Lecture notes: substitutions in a three-helix minibinder against a DUF4174 domain protein

The target was a DUF4174 domain-containing protein from Pelagicoccus; the sequence used may be only one domain of it. Every structure, and every change in binding reported here, came from a computational model's prediction and not from an experiment.

Target sequence: MRILPLVLSLLSFNASLSATPITSIDGQEQELTELLLPPATLLLTVRDHDDLPDAQRLLTLAAANDQTTIILIELPGRTLDAIAIRRAAKRYFQSDLTRPHTYFIEADNHPYPEFKTLLLSPVEPSPLFASKSYPEELPSVEK

The binder was a minibinder of 75 residues, built as three helices joined by loops.

Starting design: MEYLDEIVEDLKERPPKLDEEEQRIVRLIVRVYRRAKEQGNKEILQMLLKLIWRYSRDDPDKTEKRLRELLERLQ

Predicted starting complex, target first:
Amino acid sequence: MRILPLVLSLLSFNASLSATPITSIDGQEQELTELLLPPATLLLTVRDHDDLPDAQRLLTLAAANDQTTIILIELPGRTLDAIAIRRAAKRYFQSDLTRPHTYFIEADNHPYPEFKTLLLSPVEPSPLFASKSYPEELPSVEK
Amino acid sequence: MEYLDEIVEDLKERPPKLDEEEQRIVRLIVRVYRRAKEQGNKEILQMLLKLIWRYSRDDPDKTEKRLRELLERLQ
């Protein structure tokens, strides 16, 4: 059984991050895995109004450190809160520096429903970093 | 609060496809917004924005109760 963990690692696929539909602020449908860039992509999920300042702070830090970053704003599937969430996206993420990083995701399609901050590699089967909160500093993985 | 102002404008000017529960909530939201705006009550305006964000995640009866409580505070 000691060989089993190594064999499972070799048999691991990126199947946990299969096709994940997302939508740009402009309404263009895209697929999340196609946006993940090496060596890693920072993925920040916004689910609540109080998430907005921390996500914006981390995006700013990421830009200053050349860290590829995606903001996922969750849409919970009802019209009333979707109206508020779309206006928030325009208010917080519409600049030329933030808009290309920002997408909507239907809550039921989110591959990591418990996490707010993720560091994802396009070639690794699991996140390099995962947190239910927004860290004060950018997560890092030493090479 | 420009962002909340835009939300309320969207709810009033465009007839969104809202179910009966949502329509009832929107009427309360507009009443709370108008009274809080007239009184300059930024605390209640912020609470209103947070309530709208949580609408689908909260019990709609609790949301209505909270909105009515906000109206009572505004008299």
């Amino acid at each position: 059984m000691r060989i089993l963990p190594l064999v499972l690692s070799l048999l691991s696929f990126n199947a946990s991050l299969s096709a994940t539909p997302i939508t740009s602020i402009d309404g263009q449908e895209q697929e999340l895995t196609e946006l993940l860039l090496p060596p890693a992509t920072l993925l920040l999920t916004v689910r609540d109004h109080d998430d907005l300042p921390d996500a914006q702070r981390l995006l700013t830090l990421a830009a200053a450190n050349d860290q590829t970053t995606i903001i996922l704003i969750e849409l919970p599937g009802r019209t009333l809160d979707a109206i508020a969430i779309r206006r928030a996206a325009k208010r917080y993420f519409q600049s030329d520096l933030t808009r290309p990083h920002t997408y909507f995701i239907e809550a039921d399609n989110h591959p990591y429903p418990e996490f707010k901050t993720l560091l994802l590699s396009p070639v690794e089967p699991s996140p390099l970093f995962a947190s239910k909160s927004y860290p004060e500093e950018l997560p890092s993985v030493e090479k | 609060m420009e962002y909340l102002d835009e939300i309320v404008e969207d709810l009033k000017e465009r007839p969104p496809k809202l179910d009966e529960e949502e329509q009832r909530i929107v009427r309360l939201i507009v009443r709370v917004y108008r009274r809080a705006k007239e009184q300059g009550n930024k605390e209640i305006l912020q609470m209103l924005l947070k309530l709208i964000w949580r609408y689908s995640r909260d019990d709609p009866d609790k949301t209505e109760k909270r909105l009515r409580e906000l109206l009572e505070r505004l008299q």

In its modelled pose, all three helices met the target. On helix 1, the binder's Tyr3 packed against the target's Arg87, Ala88 and Arg91, while Glu6 and Asp10 each formed a salt bridge with the target's Arg87. On helix 2, Ile25, Val26 and Ile29 gathered on the target's Leu80, and Glu22 reached both Arg78 and the backbone of Thr79 and Leu80. Helix 3 supplied the broadest contact: the binder's Trp53 lay against seven target residues, with basic side chains around it facing the target's Asp48 and Asp50. The interface was thus a greasy centre ringed by paired charges.

Each trial below made one substitution in the best design available at that point, called the running best. A variant predicted to bind better took over that role; otherwise the running best stayed as it was. Before reading on in each paragraph, try to guess the result from the chemistry.

1. Trial 1 was Arg31Glu, on helix 2 of the binder. The substitution replaced a basic side chain with an acidic one at a position where the arginine had no steady contact with the target. The Arg31Glu variant was scored against the running best, and its predicted binding was judged worse. Glu31 touched nothing on the target either. Elsewhere, the binder's Arg57 gained packing on the target's Arg47 and a salt bridge with its Glu74, while Glu22 lost its packing on Leu80. These mixed changes do not clearly explain the result. The running best was still the starting design.

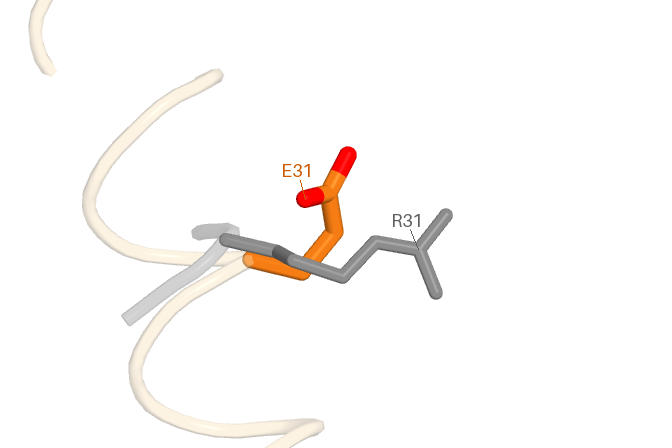
Close-up of Arg31Glu, with the old side chain in gray and the new one in orange; the target's residues would be blue, but none is close enough to be drawn. These views use one predicted model apiece and draw its polar contacts as dashes; a bond that most other predictions lack is treated as absent in the text.

2. Trial 2 was Pro16Leu, in the loop between helices 1 and 2. The binder's proline made only slight, edge-on contact with the target's Thr79 and Ile83. The way I saw it, Pro16Leu was a heavy loss for predicted binding. Leu16 had no steady contact with the target, but so little was there to lose that contacts alone seem a poor explanation. Proline's ring stiffens the backbone, so the loop may have lost some of its shape. The starting design was kept.

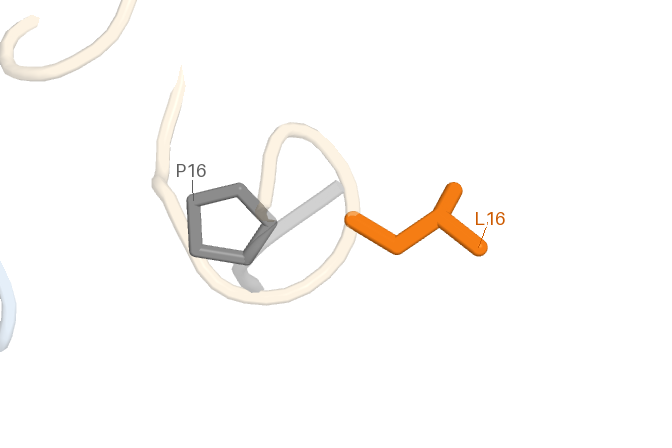
Close-up of Pro16Leu, with the old binder laid onto the new pose; no target residue is close enough to be drawn.

3. Trial 3 was Arg57Gln, near the end of the binder's helix 3. The arginine's side chain made a hydrogen bond to the backbone of the target's Arg47 and a salt bridge with its Asp48. There was reason to expect that Arg57Gln made binding to the target much weaker. The model could not settle on a trustworthy placement for the variant, so its contacts cannot be read. Glutamine is polar but uncharged, and the missing positive charge opposite Asp48 is the likely cause. The running best did not change.

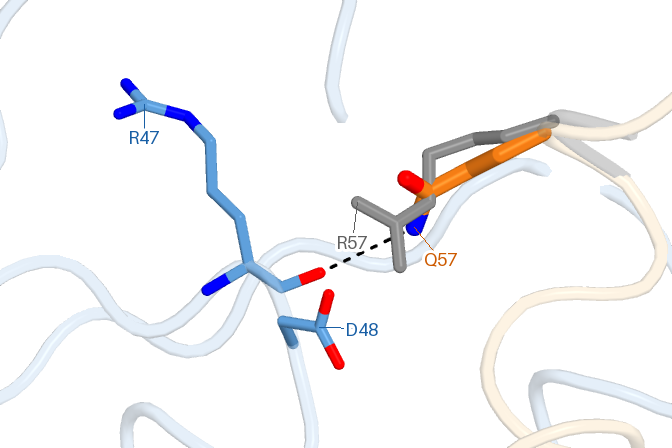
Close-up of Arg57Gln, with the target's Arg47 and Asp48 drawn.

4. Trial 4 was Glu6Ala, on helix 1. The binder's Glu6 packed along the target's Arg87 and formed a salt bridge with it. Carrying Glu6Ala, the binder was predicted to attach far less firmly to the target. No reliable pose emerged for this variant, so what Ala6 touched is unknown. Alanine has neither the charge nor the length to replace the glutamate, which probably left Arg87 less well matched. The starting design remained the running best.

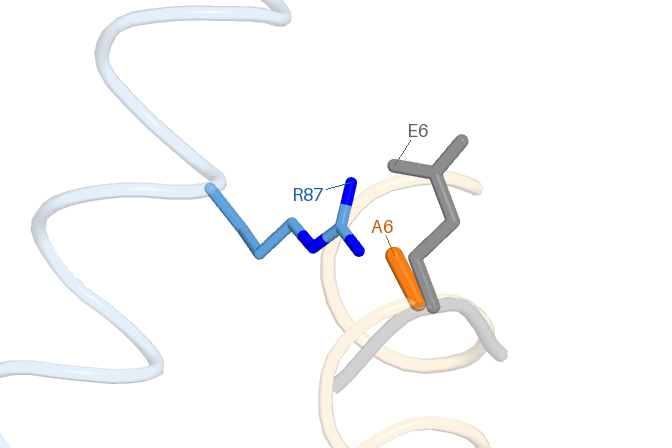
Close-up of Glu6Ala, with the variant laid onto the earlier design's pose and the target's Arg87 drawn.

5. Trial 5 was Ile52Phe, on helix 3. The binder's isoleucine packed on the target's Leu80, in the greasy centre of the interface. Predicted engagement of the target by the Ile52Phe variant waned sharply. Phe52 still packed on Leu80 and added Ala84, and the binder's Glu2 now packed on the target's Arg91. Against that, Glu22 lost its hydrogen bonds to the backbone of Thr79 and Leu80, and Ile29 lost its packing on Leu80. The larger ring may have crowded its neighbours, gaining contact locally at their expense. The running best stayed put.

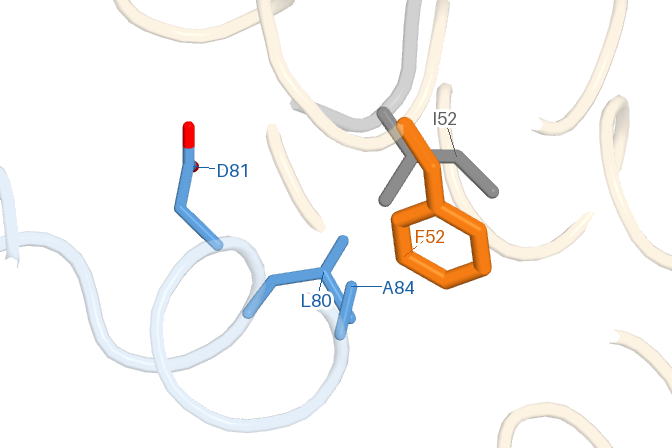
Close-up of Ile52Phe, with the target's Leu80, Asp81 and Ala84 drawn.

6. Trial 6 was Leu49Phe, also on helix 3. The binder's leucine packed on the target's His49. The Leu49Phe variant was scored against the running best, and its predicted binding was judged far worse. The model gave no dependable position for the variant, so the fate of the His49 contact is unclear. An aromatic ring beside a histidine might look attractive on paper, but phenylalanine is bulkier than leucine and may not have fitted here. The starting design was carried forward again.

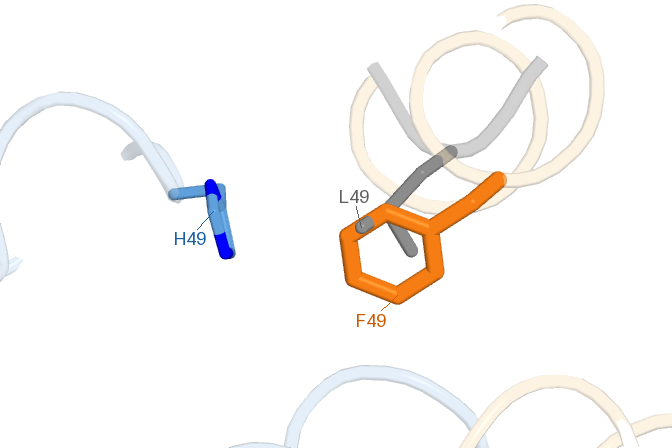
Close-up of Leu49Phe, with the target's His49 drawn.

7. Trial 7 was Lys50Arg, the next position along helix 3. The binder's lysine formed a salt bridge with the target's Asp50. The way I saw it, Lys50Arg was a gain for predicted binding. Arg50 kept the salt bridge and also packed against Asp50. Both side chains are positively charged, but arginine's charged group is larger and flatter, which probably allowed the fuller contact. The Lys50Arg design became the running best.

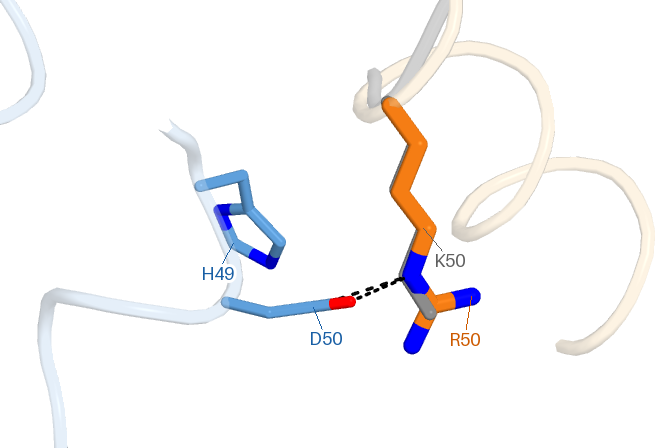
Close-up of Lys50Arg, with the target's His49 and Asp50 drawn.

8. Trial 8 was Glu6Asp, a return to the helix 1 position tested in trial 4. In the running best, the binder's Glu6 packed on the target's Arg87. There was reason to expect that Glu6Asp made binding to the target neither stronger nor weaker. Asp6 still packed on Arg87. Aspartate is one carbon shorter than glutamate but carries the same negative charge, and set beside the alanine result this suggests that the acid matters more than its exact length. With no predicted gain, the running best kept Glu6.

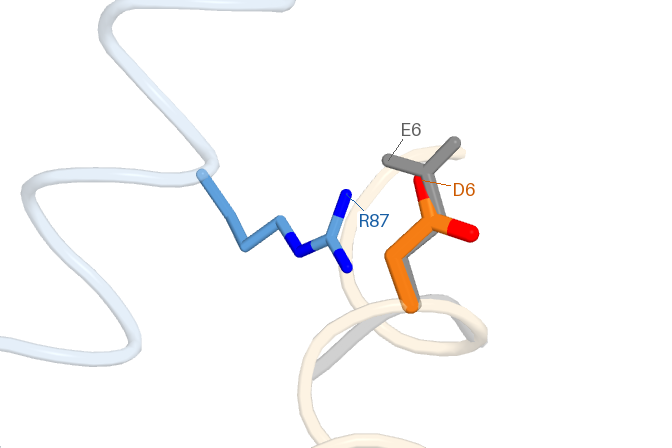
Close-up of Glu6Asp, with the target's Arg87 drawn.

9. Trial 9 was Arg50Ile, at the position changed in trial 7. The binder's Arg50 packed on the target's Asp50 and formed a salt bridge with it. Carrying Arg50Ile, the binder was predicted to attach far less firmly to the target. The variant's placement was too uncertain for its contacts to be described. Isoleucine is greasy and uncharged, so it could not answer the negative charge of Asp50, whereas lysine and arginine both could. Arg50 stayed in the running best.

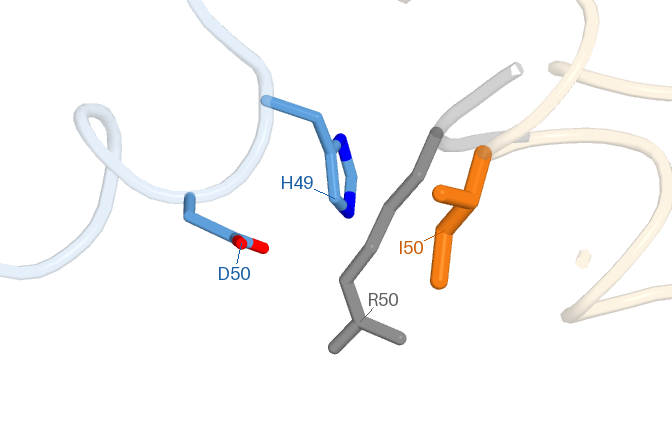
Close-up of Arg50Ile, with the target's His49 and Asp50 drawn.

10. Trial 10 was Leu18Val, in the loop leading into helix 2. The binder's leucine packed on the target's Thr79. Predicted engagement of the target by the Leu18Val variant waned markedly. Val18 had no steady contact with the target, and nearby the binder's Asp19 and Glu22 both lost their salt bridges with the target's Arg78; Glu22 also lost its packing there. Valine is one carbon smaller than leucine, and probably fell short of Thr79. The running best was unchanged.

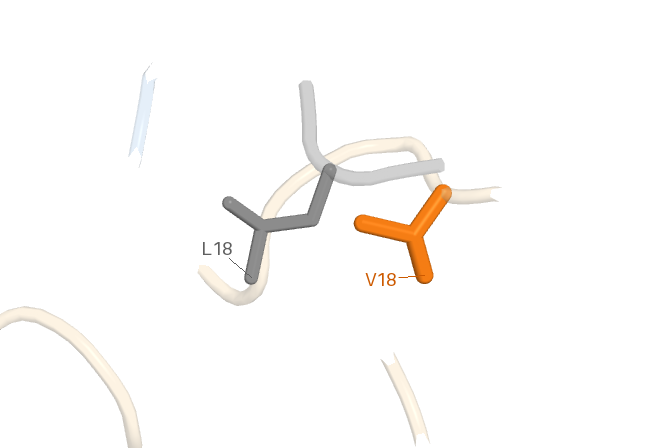
Close-up of Leu18Val, with the old binder laid onto the new pose; no target residue is close enough to be drawn.

11. Trial 11 was Arg54Tyr, on helix 3. The binder's arginine formed a salt bridge with the target's Asp48. The Arg54Tyr variant was scored against the running best, and its predicted binding was judged far worse. The model offered no firm pose, leaving the new contacts unknown. Tyrosine has a polar hydroxyl but no positive charge, so the loss of the charge pair with Asp48 is the likeliest reason. Arg54 was retained.

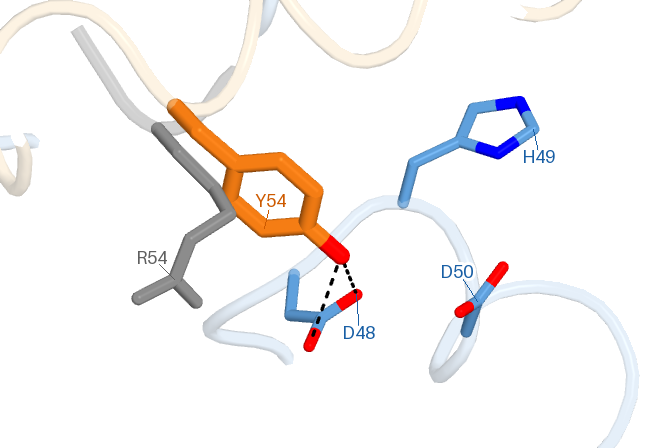
Close-up of Arg54Tyr, with the target's Asp48, His49 and Asp50 drawn.

12. Trial 12 was Trp53Met, in the middle of helix 3's contact surface. The binder's tryptophan packed on the target's Val46, Arg47, Asp48, His49, Leu52, Ile85 and Ala88. The way I saw it, Trp53Met was a severe loss for predicted binding. Where the variant would sit could not be established with confidence. Methionine is greasy but much smaller than tryptophan and has no aromatic ring, so it probably could not cover so wide a patch. Trp53 stayed in place.

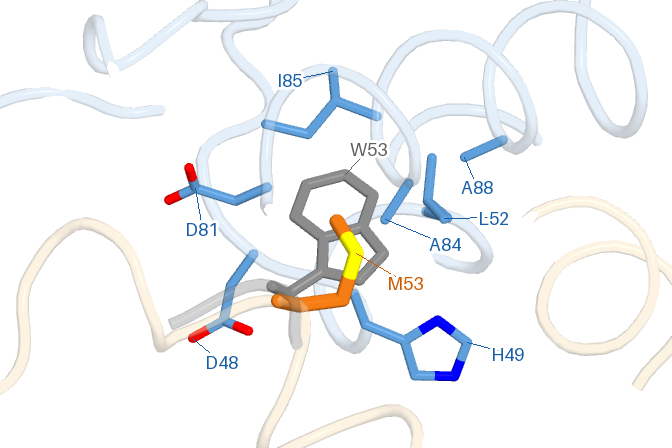
Close-up of Trp53Met, with the variant laid onto the earlier design's pose and the target's Asp48, His49, Leu52, Asp81, Ala84, Ile85 and Ala88 drawn.

13. Trial 13 was Arg54Phe, a second aromatic at the position tested in trial 11. The running best still had the binder's Arg54 in its salt bridge with the target's Asp48. There was reason to expect that Arg54Phe made binding to the target much weaker. Once more the pose was too unsure to interpret. Phenylalanine, like tyrosine, lacks a positive charge, which fits the idea that Asp48 needs a basic partner. The running best kept Arg54.

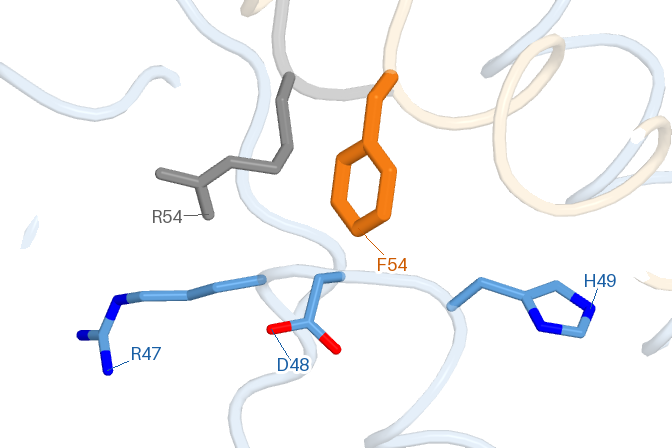
Close-up of Arg54Phe, with the target's Arg47, Asp48 and His49 drawn.

14. Trial 14 was Ile7Val, on helix 1. The binder's isoleucine packed on the target's Ala84 and on Arg87. Carrying Ile7Val, the binder was predicted to attach more firmly to the target. Val7 packed on the same two residues, so the contacts do not show where the gain came from. Valine is slightly smaller and may have fitted more comfortably, but that is only a guess. The running best now carried both Arg50 and Val7.

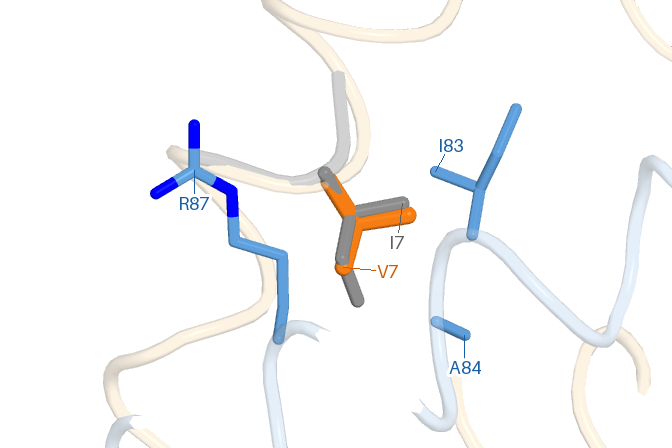
Close-up of Ile7Val, with the target's Ile83, Ala84 and Arg87 drawn.

15. Trial 15 was Ser56Gly, on helix 3. The binder's serine packed on the target's Pro76 and Arg78, and bonded to Asp81 through both its backbone and its side chain. Predicted engagement of the target by the Ser56Gly variant waned. Gly56 kept only the backbone hydrogen bond. Tyr55 gained a hydrogen bond to Arg78 and Arg57 gained packing on Pro76, but Leu11 lost Ile83, Asp19 lost its salt bridge with Arg78, and Glu22 lost its packing there. Glycine has no side chain with which to replace serine's contacts, a likely part of the cause. Ser56 was kept.

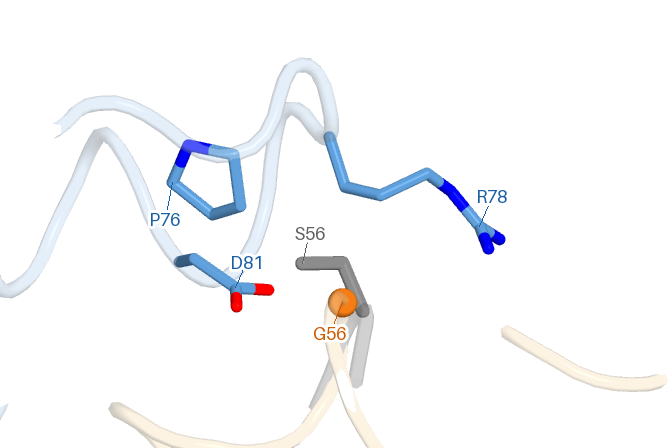
Close-up of Ser56Gly, with the target's Pro76, Arg78 and Asp81 drawn.

16. Trial 16 was Glu2Phe, at the very start of the binder. The glutamate formed a salt bridge with the target's Arg91. The Glu2Phe variant was scored against the running best, and its predicted binding was judged equivalent. Phe2 made only faint contact with Arg91. The salt bridge was gone at no predicted cost, which suggests that it contributed little. The running best kept Glu2.

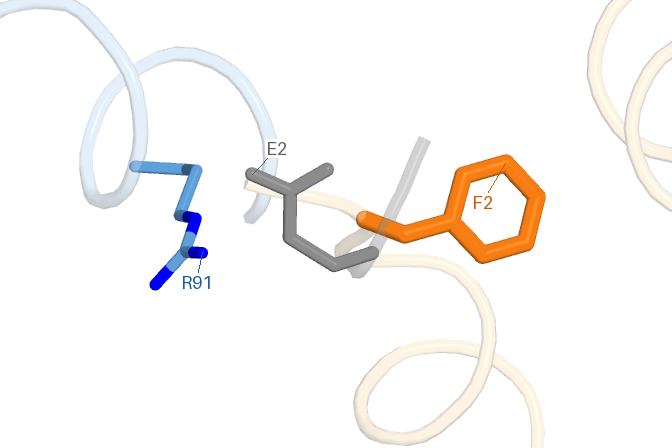
Close-up of Glu2Phe, with the target's Arg91 drawn.

17. Trial 17 was Ser56Asn, at the position tested in trial 15. The binder's Ser56 still had its packing on the target's Pro76 and Arg78 and its paired hydrogen bonds to Asp81. The way I saw it, Ser56Asn was a large loss for predicted binding. Asn56 kept the packing and the backbone hydrogen bond but lost the side-chain one. Val26 gained packing on Leu80, while Leu11, Leu18 and Glu22 lost theirs on Ile83, Thr79 and Arg78. Asparagine is polar but larger than serine, and may have been too big here. Contacts alone do not say why it fared worse than glycine. The running best stood.

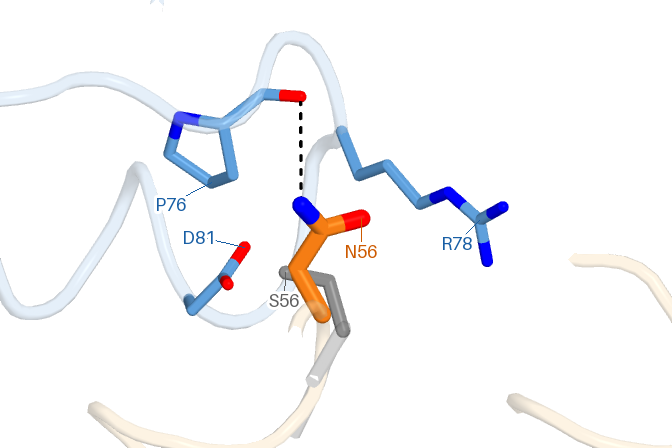
Close-up of Ser56Asn, with the target's Pro76, Arg78 and Asp81 drawn.

18. Trial 18 was Arg57Leu, at the position tested in trial 3. The binder's arginine held the backbone of the target's Arg47 and the acid of Asp48. There was reason to expect that Arg57Leu made binding to the target much weaker. Leu57 found no steady contact, and the whole pose shifted: Tyr3 lost its packing on Leu52, Leu11 on Ile83 and Leu18 on Thr79. Leucine can neither hydrogen-bond through its side chain nor pair with a negative charge, which probably accounts for much of the loss. Arg57 remained.

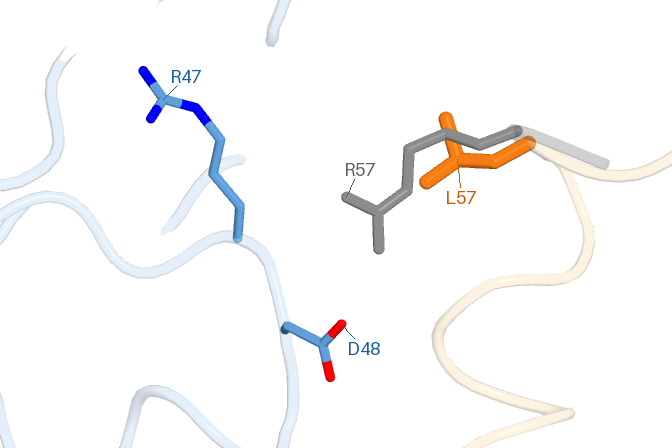
Close-up of Arg57Leu, with the target's Arg47 and Asp48 drawn.

19. Trial 19 was Asp19Asn, in the loop before helix 2. The binder's aspartate formed a salt bridge with the target's Arg78. Carrying Asp19Asn, the binder was predicted to attach less firmly to the target. Asn19 only grazed Arg78. Tyr55 gained a backbone hydrogen bond to Asp81, but Leu11 lost its packing on Ile83, Glu22 lost contacts with Arg78 and the backbone of Thr79, and the binder's Arg14 came close to the target's Arg87, like charge facing like. Asparagine is nearly the same size as aspartate but neutral, so the lost charge is the probable cause. The running best kept Asp19.

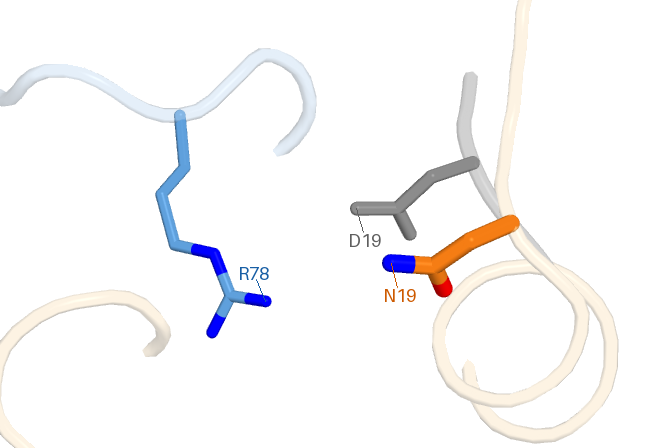
Close-up of Asp19Asn, with the target's Arg78 drawn.

The overall best was therefore the starting design with Ile7Val/Lys50Arg, predicted to bind far better than the start.

Final design: MEYLDEVVEDLKERPPKLDEEEQRIVRLIVRVYRRAKEQGNKEILQMLLRLIWRYSRDDPDKTEKRLRELLERLQ

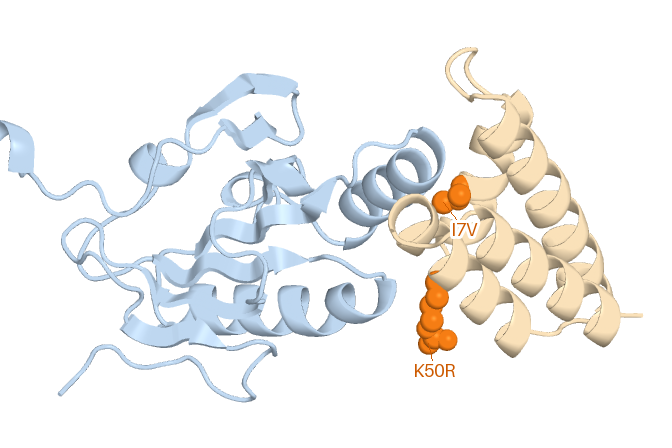
The whole final complex, with the target in pale blue, the binder in pale orange, and the side chains that differ from the start as orange spheres.

What does this target want from a binder? The predictions favor a basic residue wherever helix 3 faces the target's acids. At position 50, arginine was preferred to lysine and isoleucine did badly opposite Asp50. At positions 54 and 57, near Asp48, every uncharged replacement was predicted to cost a great deal; lysine was not tried at either.

They favor acids opposite the target's arginines, though not equally. Position 6 accepted glutamate or aspartate near Arg87 but not alanine, and position 19 preferred aspartate to asparagine near Arg78. At position 2, near Arg91, the charge seemed dispensable.

Between the charges, the predictions favor greasy side chains of particular sizes: tryptophan at 53, leucine at 49 and 18, isoleucine at 52, and valine over isoleucine at 7. Position 56 wants the small, polar serine, as both glycine and asparagine did worse. Proline at 16 and arginine at 31 are also best left alone, although their contacts do not explain why.

The things to avoid are removing a charge that faces an opposite charge on helix 3, putting phenylalanine at 49 or 52, and trimming Leu18 or Trp53. Other contact residues, such as Tyr3, Asp10 and Glu22, were never substituted, so their importance remains untested even in the model.